# Reading the interface of a minibinder for an Umbelopsis thioesterase domain

The surface this binder covers is a mostly helical patch near the N-terminus of a thioesterase domain-containing protein from Umbelopsis. It mixes glutamates, histidines and a methionine, with a loop arginine nearby.

Target sequence: MKIVPEVEAKFPRLAENVHMWNHHAGHSWDSTISANLVITEARPNFLVFEFVVGEDHVNGLGNLHGGCVATLIDLCSSMAILVSGENMTAWRSPGISTELAVSYIAGAPEGAKLRVENELLRSGKTLANLYTKIYNENGRLCYSGTHTKFCLDSKL

Starting binder, 93 residues: GPAERLDAAYRQLLAKVRQTGKIYDAMEIVHLLILYGDNLSPEKTNAAADAVIAVIENTPPEDLEESRKLVNHSVKVHKDPNFQRIKDALDAQ

Structure prediction before any mutation:
Amino acid sequence: MKIVPEVEAKFPRLAENVHMWNHHAGHSWDSTISANLVITEARPNFLVFEFVVGEDHVNGLGNLHGGCVATLIDLCSSMAILVSGENMTAWRSPGISTELAVSYIAGAPEGAKLRVENELLRSGKTLANLYTKIYNENGRLCYSGTHTKFCLDSKL
Amino acid sequence: GPAERLDAAYRQLLAKVRQTGKIYDAMEIVHLLILYGDNLSPEKTNAAADAVIAVIENTPPEDLEESRKLVNHSVKVHKDPNFQRIKDALDAQ
């Protein structure tokens, strides 16, 4: 997982988490997805990734696999917790998933460069709600998802 | 409870670092300090930092680049002076 210098400088908690993630790179289910991720934009409650669809991410028809889309939304939306604004409860970690829902609107072929937009809708003491929209280079919405996270900061 | 599980995780990670002396295992302690260091006594966080520093001092400088990137952010985010102690050891190596 990569992070552009401007975002890295402005969001040290996000950047710290990216480096912790990369410490375990190649040891997780989603390692091939995170290897193709770049954090390109951030502001309070909003986080954007670029994702390039690789040959390991496609189904038998050469389009981004639906299971890969679900994993992409799970991973990318979780990281938006770490850019929570002052109107939100800050978490030390992205917690654990309790619900993930995905809408498959249009296919994305191998080599597609996708914009993955993640909004933190709310973050409380126990729960966070996230919304993801994924666009192709032409600005067409290809996928969307909702994600509910449970806070683990008090549960270790 | 949560405090007992944190203490158990601390003890396991510290023992692993002392056994292996590997930078990979030392960075697992640094992750614990980042996420949960505020829930540990200063005695425990100081002992953890001492163990990490010892590994850094015995690690080739070319193997420390990812550790430097992480800790350079941690000193900006956290008030625990142990992050600065770890950074100083990384910079000296």

Binder helices 2 and 4 face the target helix bearing E16, H19, M20 and H23, while helix 1 reaches target L156. All structures and outcomes here are computed by prediction, and no binding has been measured.

Each mutant is compared with the parent sequence, meaning the best design so far. Substitutions are always in the binder, and target residues are marked as such.

## L70D

Problem: What happens when a leucine in helix 4 becomes aspartate?

Solution: Predicted affinity falls sharply. L70 rests against target E16, H19 and M20, whereas the mutant cannot be placed reliably on the target. Aspartate probably removes useful nonpolar surface and brings negative charge too near target E16.

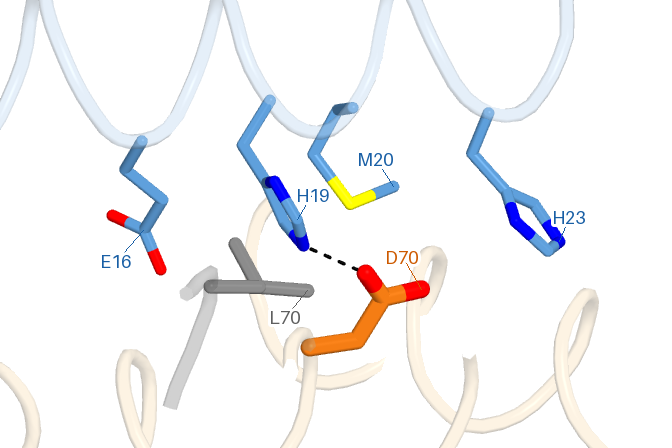
L70D beside target E16, H19, M20 and H23, with the old side chain gray, the new one orange and target residues blue. Only one of the repeated predictions is pictured each time, with dashes for its possible hydrogen bonds; some don't hold up in repeat predictions, and the text doesn't count them.

## E28D+H31I

Problem: How does helix 2 fare with a shorter acid and an isoleucine in place of histidine?

Solution: The mutant comes out ahead in the prediction and becomes the parent sequence. D28 keeps the hydrogen bonds to target H23 and H24, and I31 covers target M20 and H23 as the histidine does. Binder N39 loses its hydrogen bond to target R92. Isoleucine may suit the methionine better, and a shorter acid has less freedom to lose on binding, but neither substitution is tested alone.

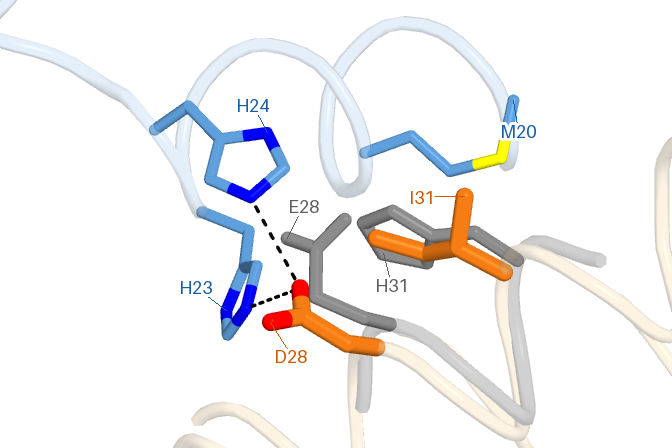
E28D+H31I with target M20, H23 and H24.

## S74D

Problem: Can aspartate stand in for a serine in helix 4?

Solution: The calculation strongly disfavors it. S74 hydrogen-bonds to target E16, and with aspartate no dependable binding arrangement emerges. A serine hydroxyl can donate to a carboxylate, while a second carboxylate would be expected to repel it.

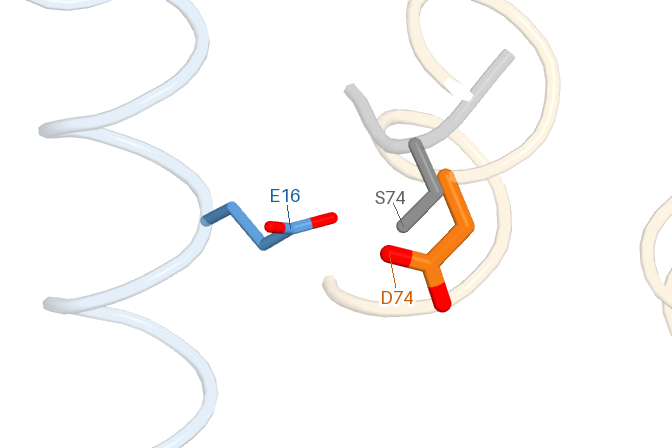
S74D next to target E16.

## H73W

Problem: What does a larger ring do at position 73 in helix 4?

Solution: The modelled interface deteriorates. Like histidine, tryptophan hydrogen-bonds to target E8 and lies against target E8, A15 and E16. It also reaches target P12, which binder K76 stops touching. The added bulk may crowd this end of the interface.

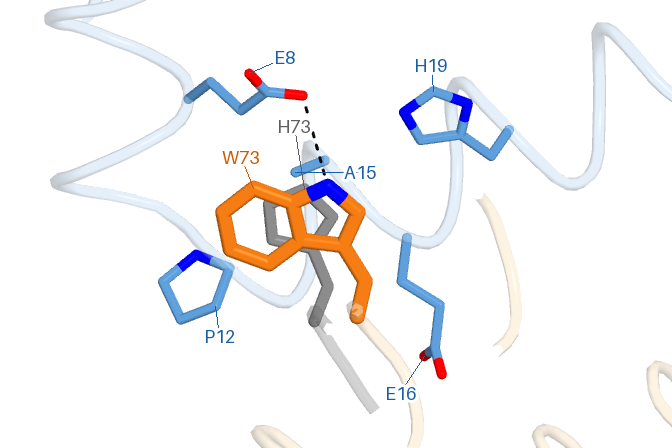
H73W among target E8, P12, A15, E16 and H19.

## I34H+N39F

Problem: What follows from placing histidine and phenylalanine in helix 2?

Solution: This mutant comes out far behind in the prediction. In the parent sequence, I34 sits against target E16 and M20, and N39 touches target L156. The mutant's position on the target is uncertain. A polar ring may fit poorly beside the methionine, though this pair cannot separate the two effects.

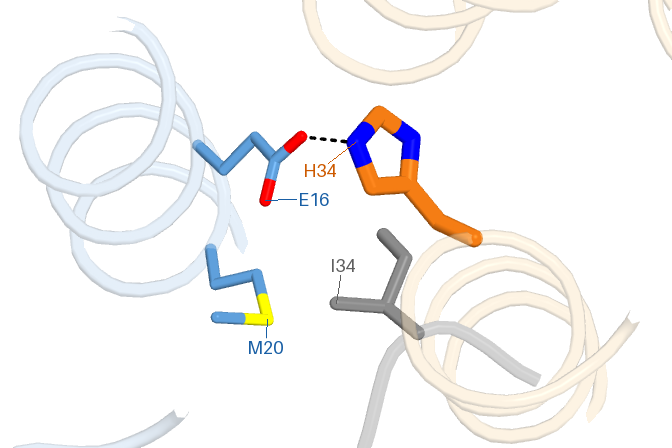
I34H with target E16 and M20.

## D28P+N39Q

Problem: How do a proline and a longer amide affect helix 2?

Solution: Predicted affinity drops steeply. P28 makes no consistent contact, so the hydrogen bonds from this position to target H23 and H24 vanish, as does the backbone hydrogen bond between binder Y24 and target H23. Q39 leaves target L156 and only grazes target D153. Proline can also distort a helix, making it the likelier cause, though that is unproven.

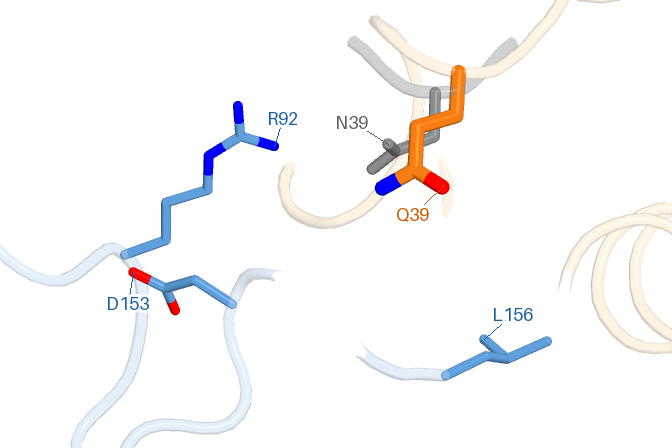
N39Q near target R92, D153 and L156.

## K69R

Problem: Does it matter which basic residue occupies position 69 in helix 4?

Solution: The prediction is essentially unchanged, and K69 stays. Arginine keeps the contact with target H19 and adds a salt bridge to target E8, while binder L35 loses a backbone hydrogen bond to target R92. These changes may offset each other, or both may be worth little.

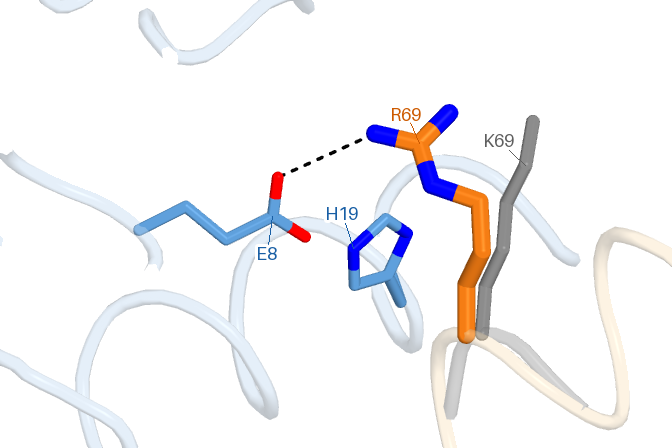
K69R with target E8 and H19.

## Y24T+I34V

Problem: What is the effect of trimming two side chains in helix 2?

Solution: The pair is disfavored by the calculation. T24 retains a backbone hydrogen bond with target H23, but lacks the tyrosine's packing and its bond to that residue's backbone. V34 still touches target E16 and M20, while binder D28 loses its bond to target H24. A looser fit around the histidines may contribute, as may the smaller side chain at 34.

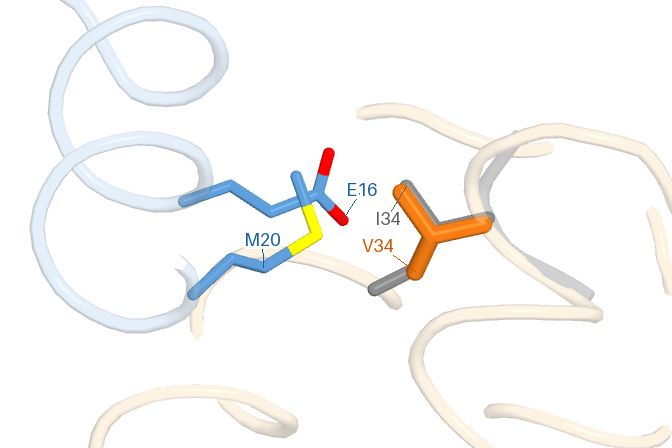
I34V against target E16 and M20.

## P2L+Y24Q

Problem: How does leucine in helix 1 combine with glutamine in helix 2?

Solution: Predicted affinity falls. L2 adds target K155 to the proline's contact with target L156. Q24 still lies against target H23 and bonds to its backbone, but the tyrosine's other backbone hydrogen bond there is gone, along with the one between binder L35 and target R92. Glutamine may be an incomplete substitute for the ring, although its effect is not isolated.

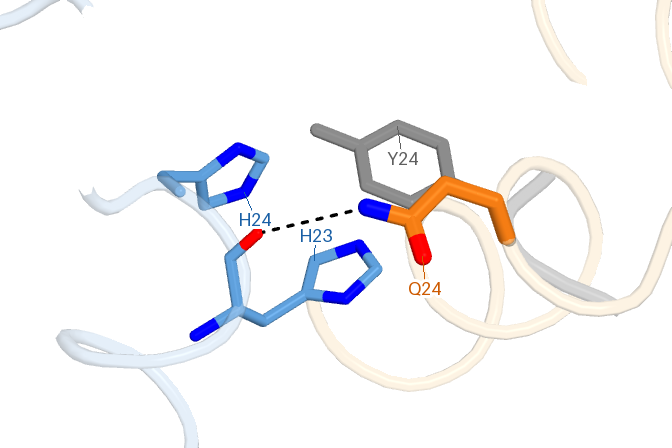
Y24Q beside target H23 and H24.

## D38I+S74M

Problem: What happens when a polar residue in each of helices 2 and 4 turns nonpolar?

Solution: The modelled interface deteriorates severely, leaving no trustworthy placement of the binder. In the parent sequence, D38 forms a salt bridge with target R92 and S74 bonds to target E16. Neither replacement can supply those interactions. Together with S74D, this suggests that position 74 suits a small hydrogen-bond donor, though D38I may share the cost.

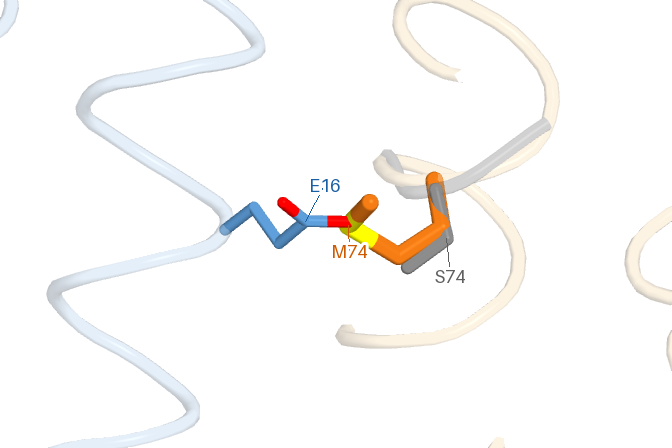
S74M near target E16, with the mutant laid onto the pose of the parent sequence.

## I34T+N39L

Problem: Can helix 2 become more polar at 34 and less polar at 39?

Solution: The mutant comes out behind in the prediction. T34 keeps touching target E16 but loses target M20, while L39 adds target R92 to the contact with target L156. Reduced nonpolar cover for the methionine is a plausible explanation, though the effects are mixed together.

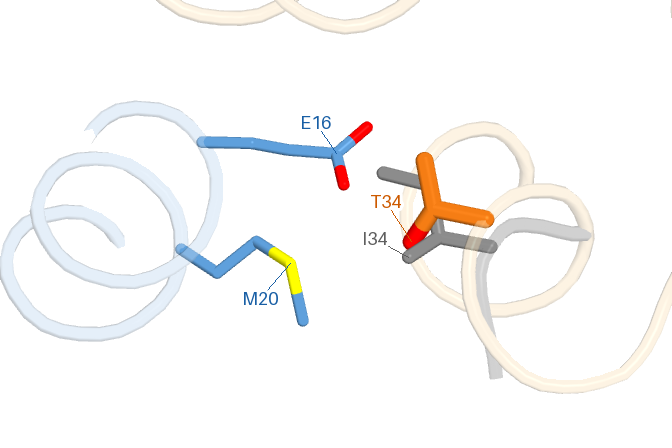
I34T with target E16 and M20.

## M27T+H78K

Problem: What do threonine in helix 2 and lysine in the loop after helix 4 bring?

Solution: Predicted affinity falls a long way. T27 still touches target H23, and K78 replaces the histidine's hydrogen bond to target E16 with a salt bridge. Binder L35 gains contact with target M20 but loses its backbone bond to target R92, and binder E66 now touches and bonds to target H23. These contacts do not explain so large a loss.

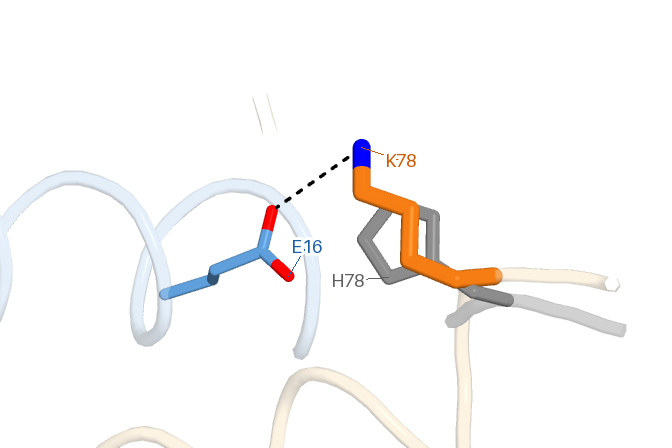
H78K next to target E16.

## I34H

Problem: What does histidine at position 34 do by itself?

Solution: It is heavily disfavored by the calculation. The isoleucine's fit against target E16 and M20 gives way to a complex that cannot be modelled with confidence. I34H is therefore sufficient for a large loss without N39F. Alongside the valine and threonine mutants, this suggests a site suited to isoleucine's shape and nonpolar character.

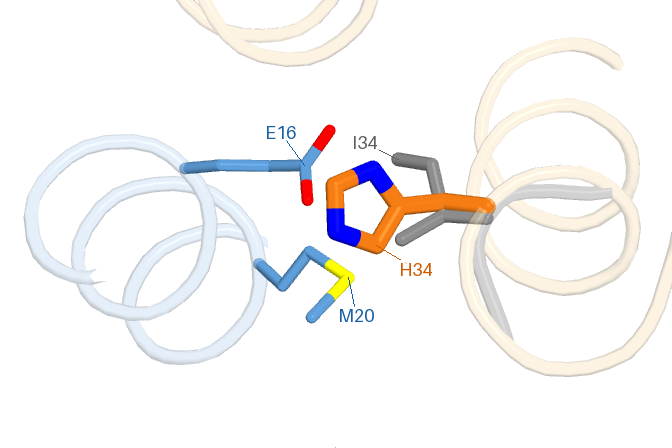
I34H by target E16 and M20, with the mutant superimposed on the pose of the parent sequence.

## P2A

Problem: Does replacing proline with alanine at the start of helix 1 matter?

Solution: The calculation shows no real preference, so P2 stays. Alanine touches target L156 just as proline does, suggesting that this peripheral contact does not need the ring.

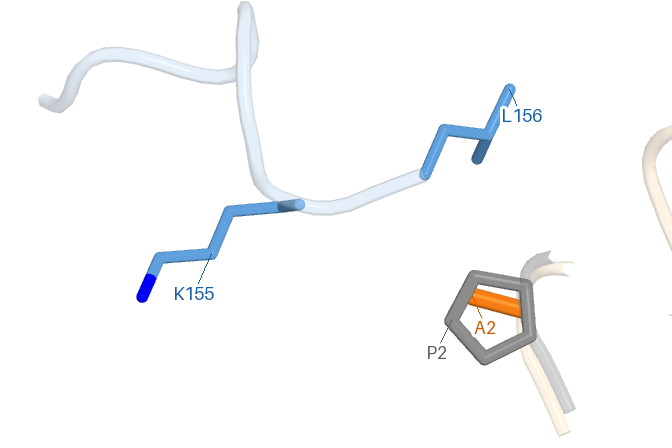
P2A near target K155 and L156.

## Y36M+L70Y

Problem: How does the binder respond to losing a tyrosine in helix 2 and gaining one in helix 4?

Solution: It comes out far behind in the prediction. M36 keeps the contact with target L156, and Y70 keeps those with target E16, H19 and M20. Binder E66 gains a hydrogen bond to target H19, while binder L35 loses its backbone bond to target R92. Tyrosine may be too bulky at 70, but the contacts leave the cause unclear.

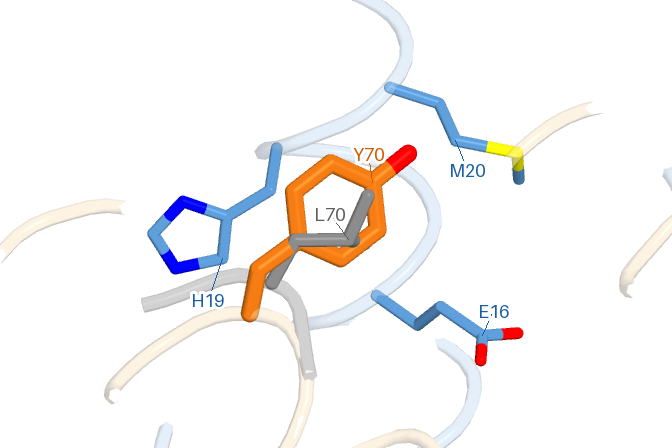
L70Y against target E16, H19 and M20.

## H73S

Problem: What does a small side chain do at position 73 in helix 4?

Solution: Predicted affinity rises, and this mutant becomes the parent sequence. Serine stays against target A15 and E16 but gives up both the hydrogen bond and the packing with target E8. Binder L70 also loses contact with target M20, and binder L35 its backbone bond to target R92. Lost contacts cannot explain the gain. Since tryptophan fares worse here, less bulk may let helix 4 settle more comfortably.

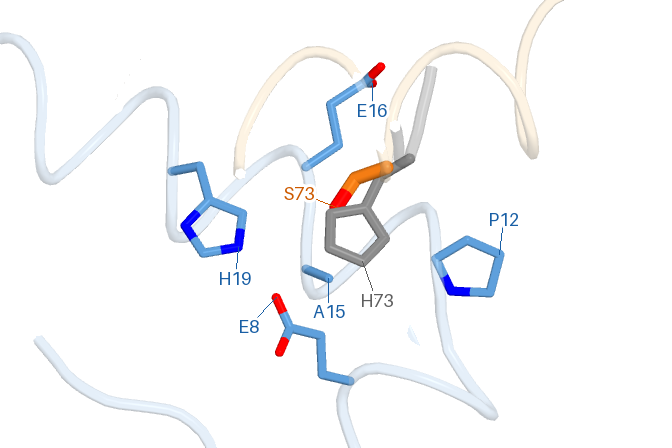
H73S among target E8, P12, A15, E16 and H19.

## Y24K+K69E

Problem: What follows from adding a positive charge to helix 2 and reversing one in helix 4?

Solution: The modelled interface deteriorates. Y24 lies against target H23 and hydrogen-bonds to target H23 and H27, whereas K24 only brushes target H23. Binder M27 loses contact with target H23, and binder D28 its bond to target H24. E69 still touches target H19. Losing the tyrosine probably loosens the grip on the histidines, though repulsion between E69 and target E8 could also contribute.

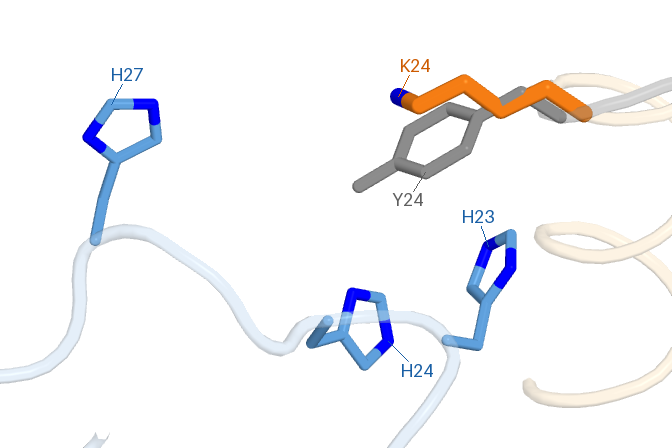
Y24K with target H23, H24 and H27.

## What this target wants from a binder

The best design carries E28D+H31I+H73S. It comes out far ahead of the starting binder in the prediction, and its interface is modelled with confidence.

Final sequence: GPAERLDAAYRQLLAKVRQTGKIYDAMDIVILLILYGDNLSPEKTNAAADAVIAVIENTPPEDLEESRKLVNSSVKVHKDPNFQRIKDALDAQ

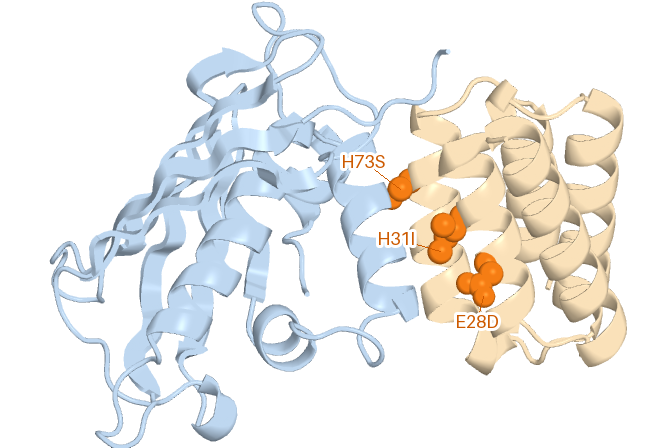
The final complex, with the target pale blue, the binder pale orange and side chains that differ from the start as orange spheres.

The predictions favor an aliphatic core of binder I31, I34, L35 and L70 along target E16, H19, M20 and H23. They also favor keeping the hydrogen-bond donors S74 and H78 facing target E16, with a small residue at 73 beside them.

Around target H23, H24 and H27, the favored arrangement has binder Y24, M27 and a short acid at 28. Every mutant that replaces the tyrosine falls behind, although each carries a second substitution. At the edges, binder D38 pairs with target R92, and binder K76 and V77 cover target P12. Position 2 tolerates alanine, and position 69 accepts either lysine or arginine.

The calculations argue most directly against aspartate at 70 or 74, histidine at 34 and tryptophan at 73. Paired substitutions also caution against proline at 28 and tyrosine at 70. Across these mutants, a well-fitting side chain appears to matter more to predicted affinity than an extra contact.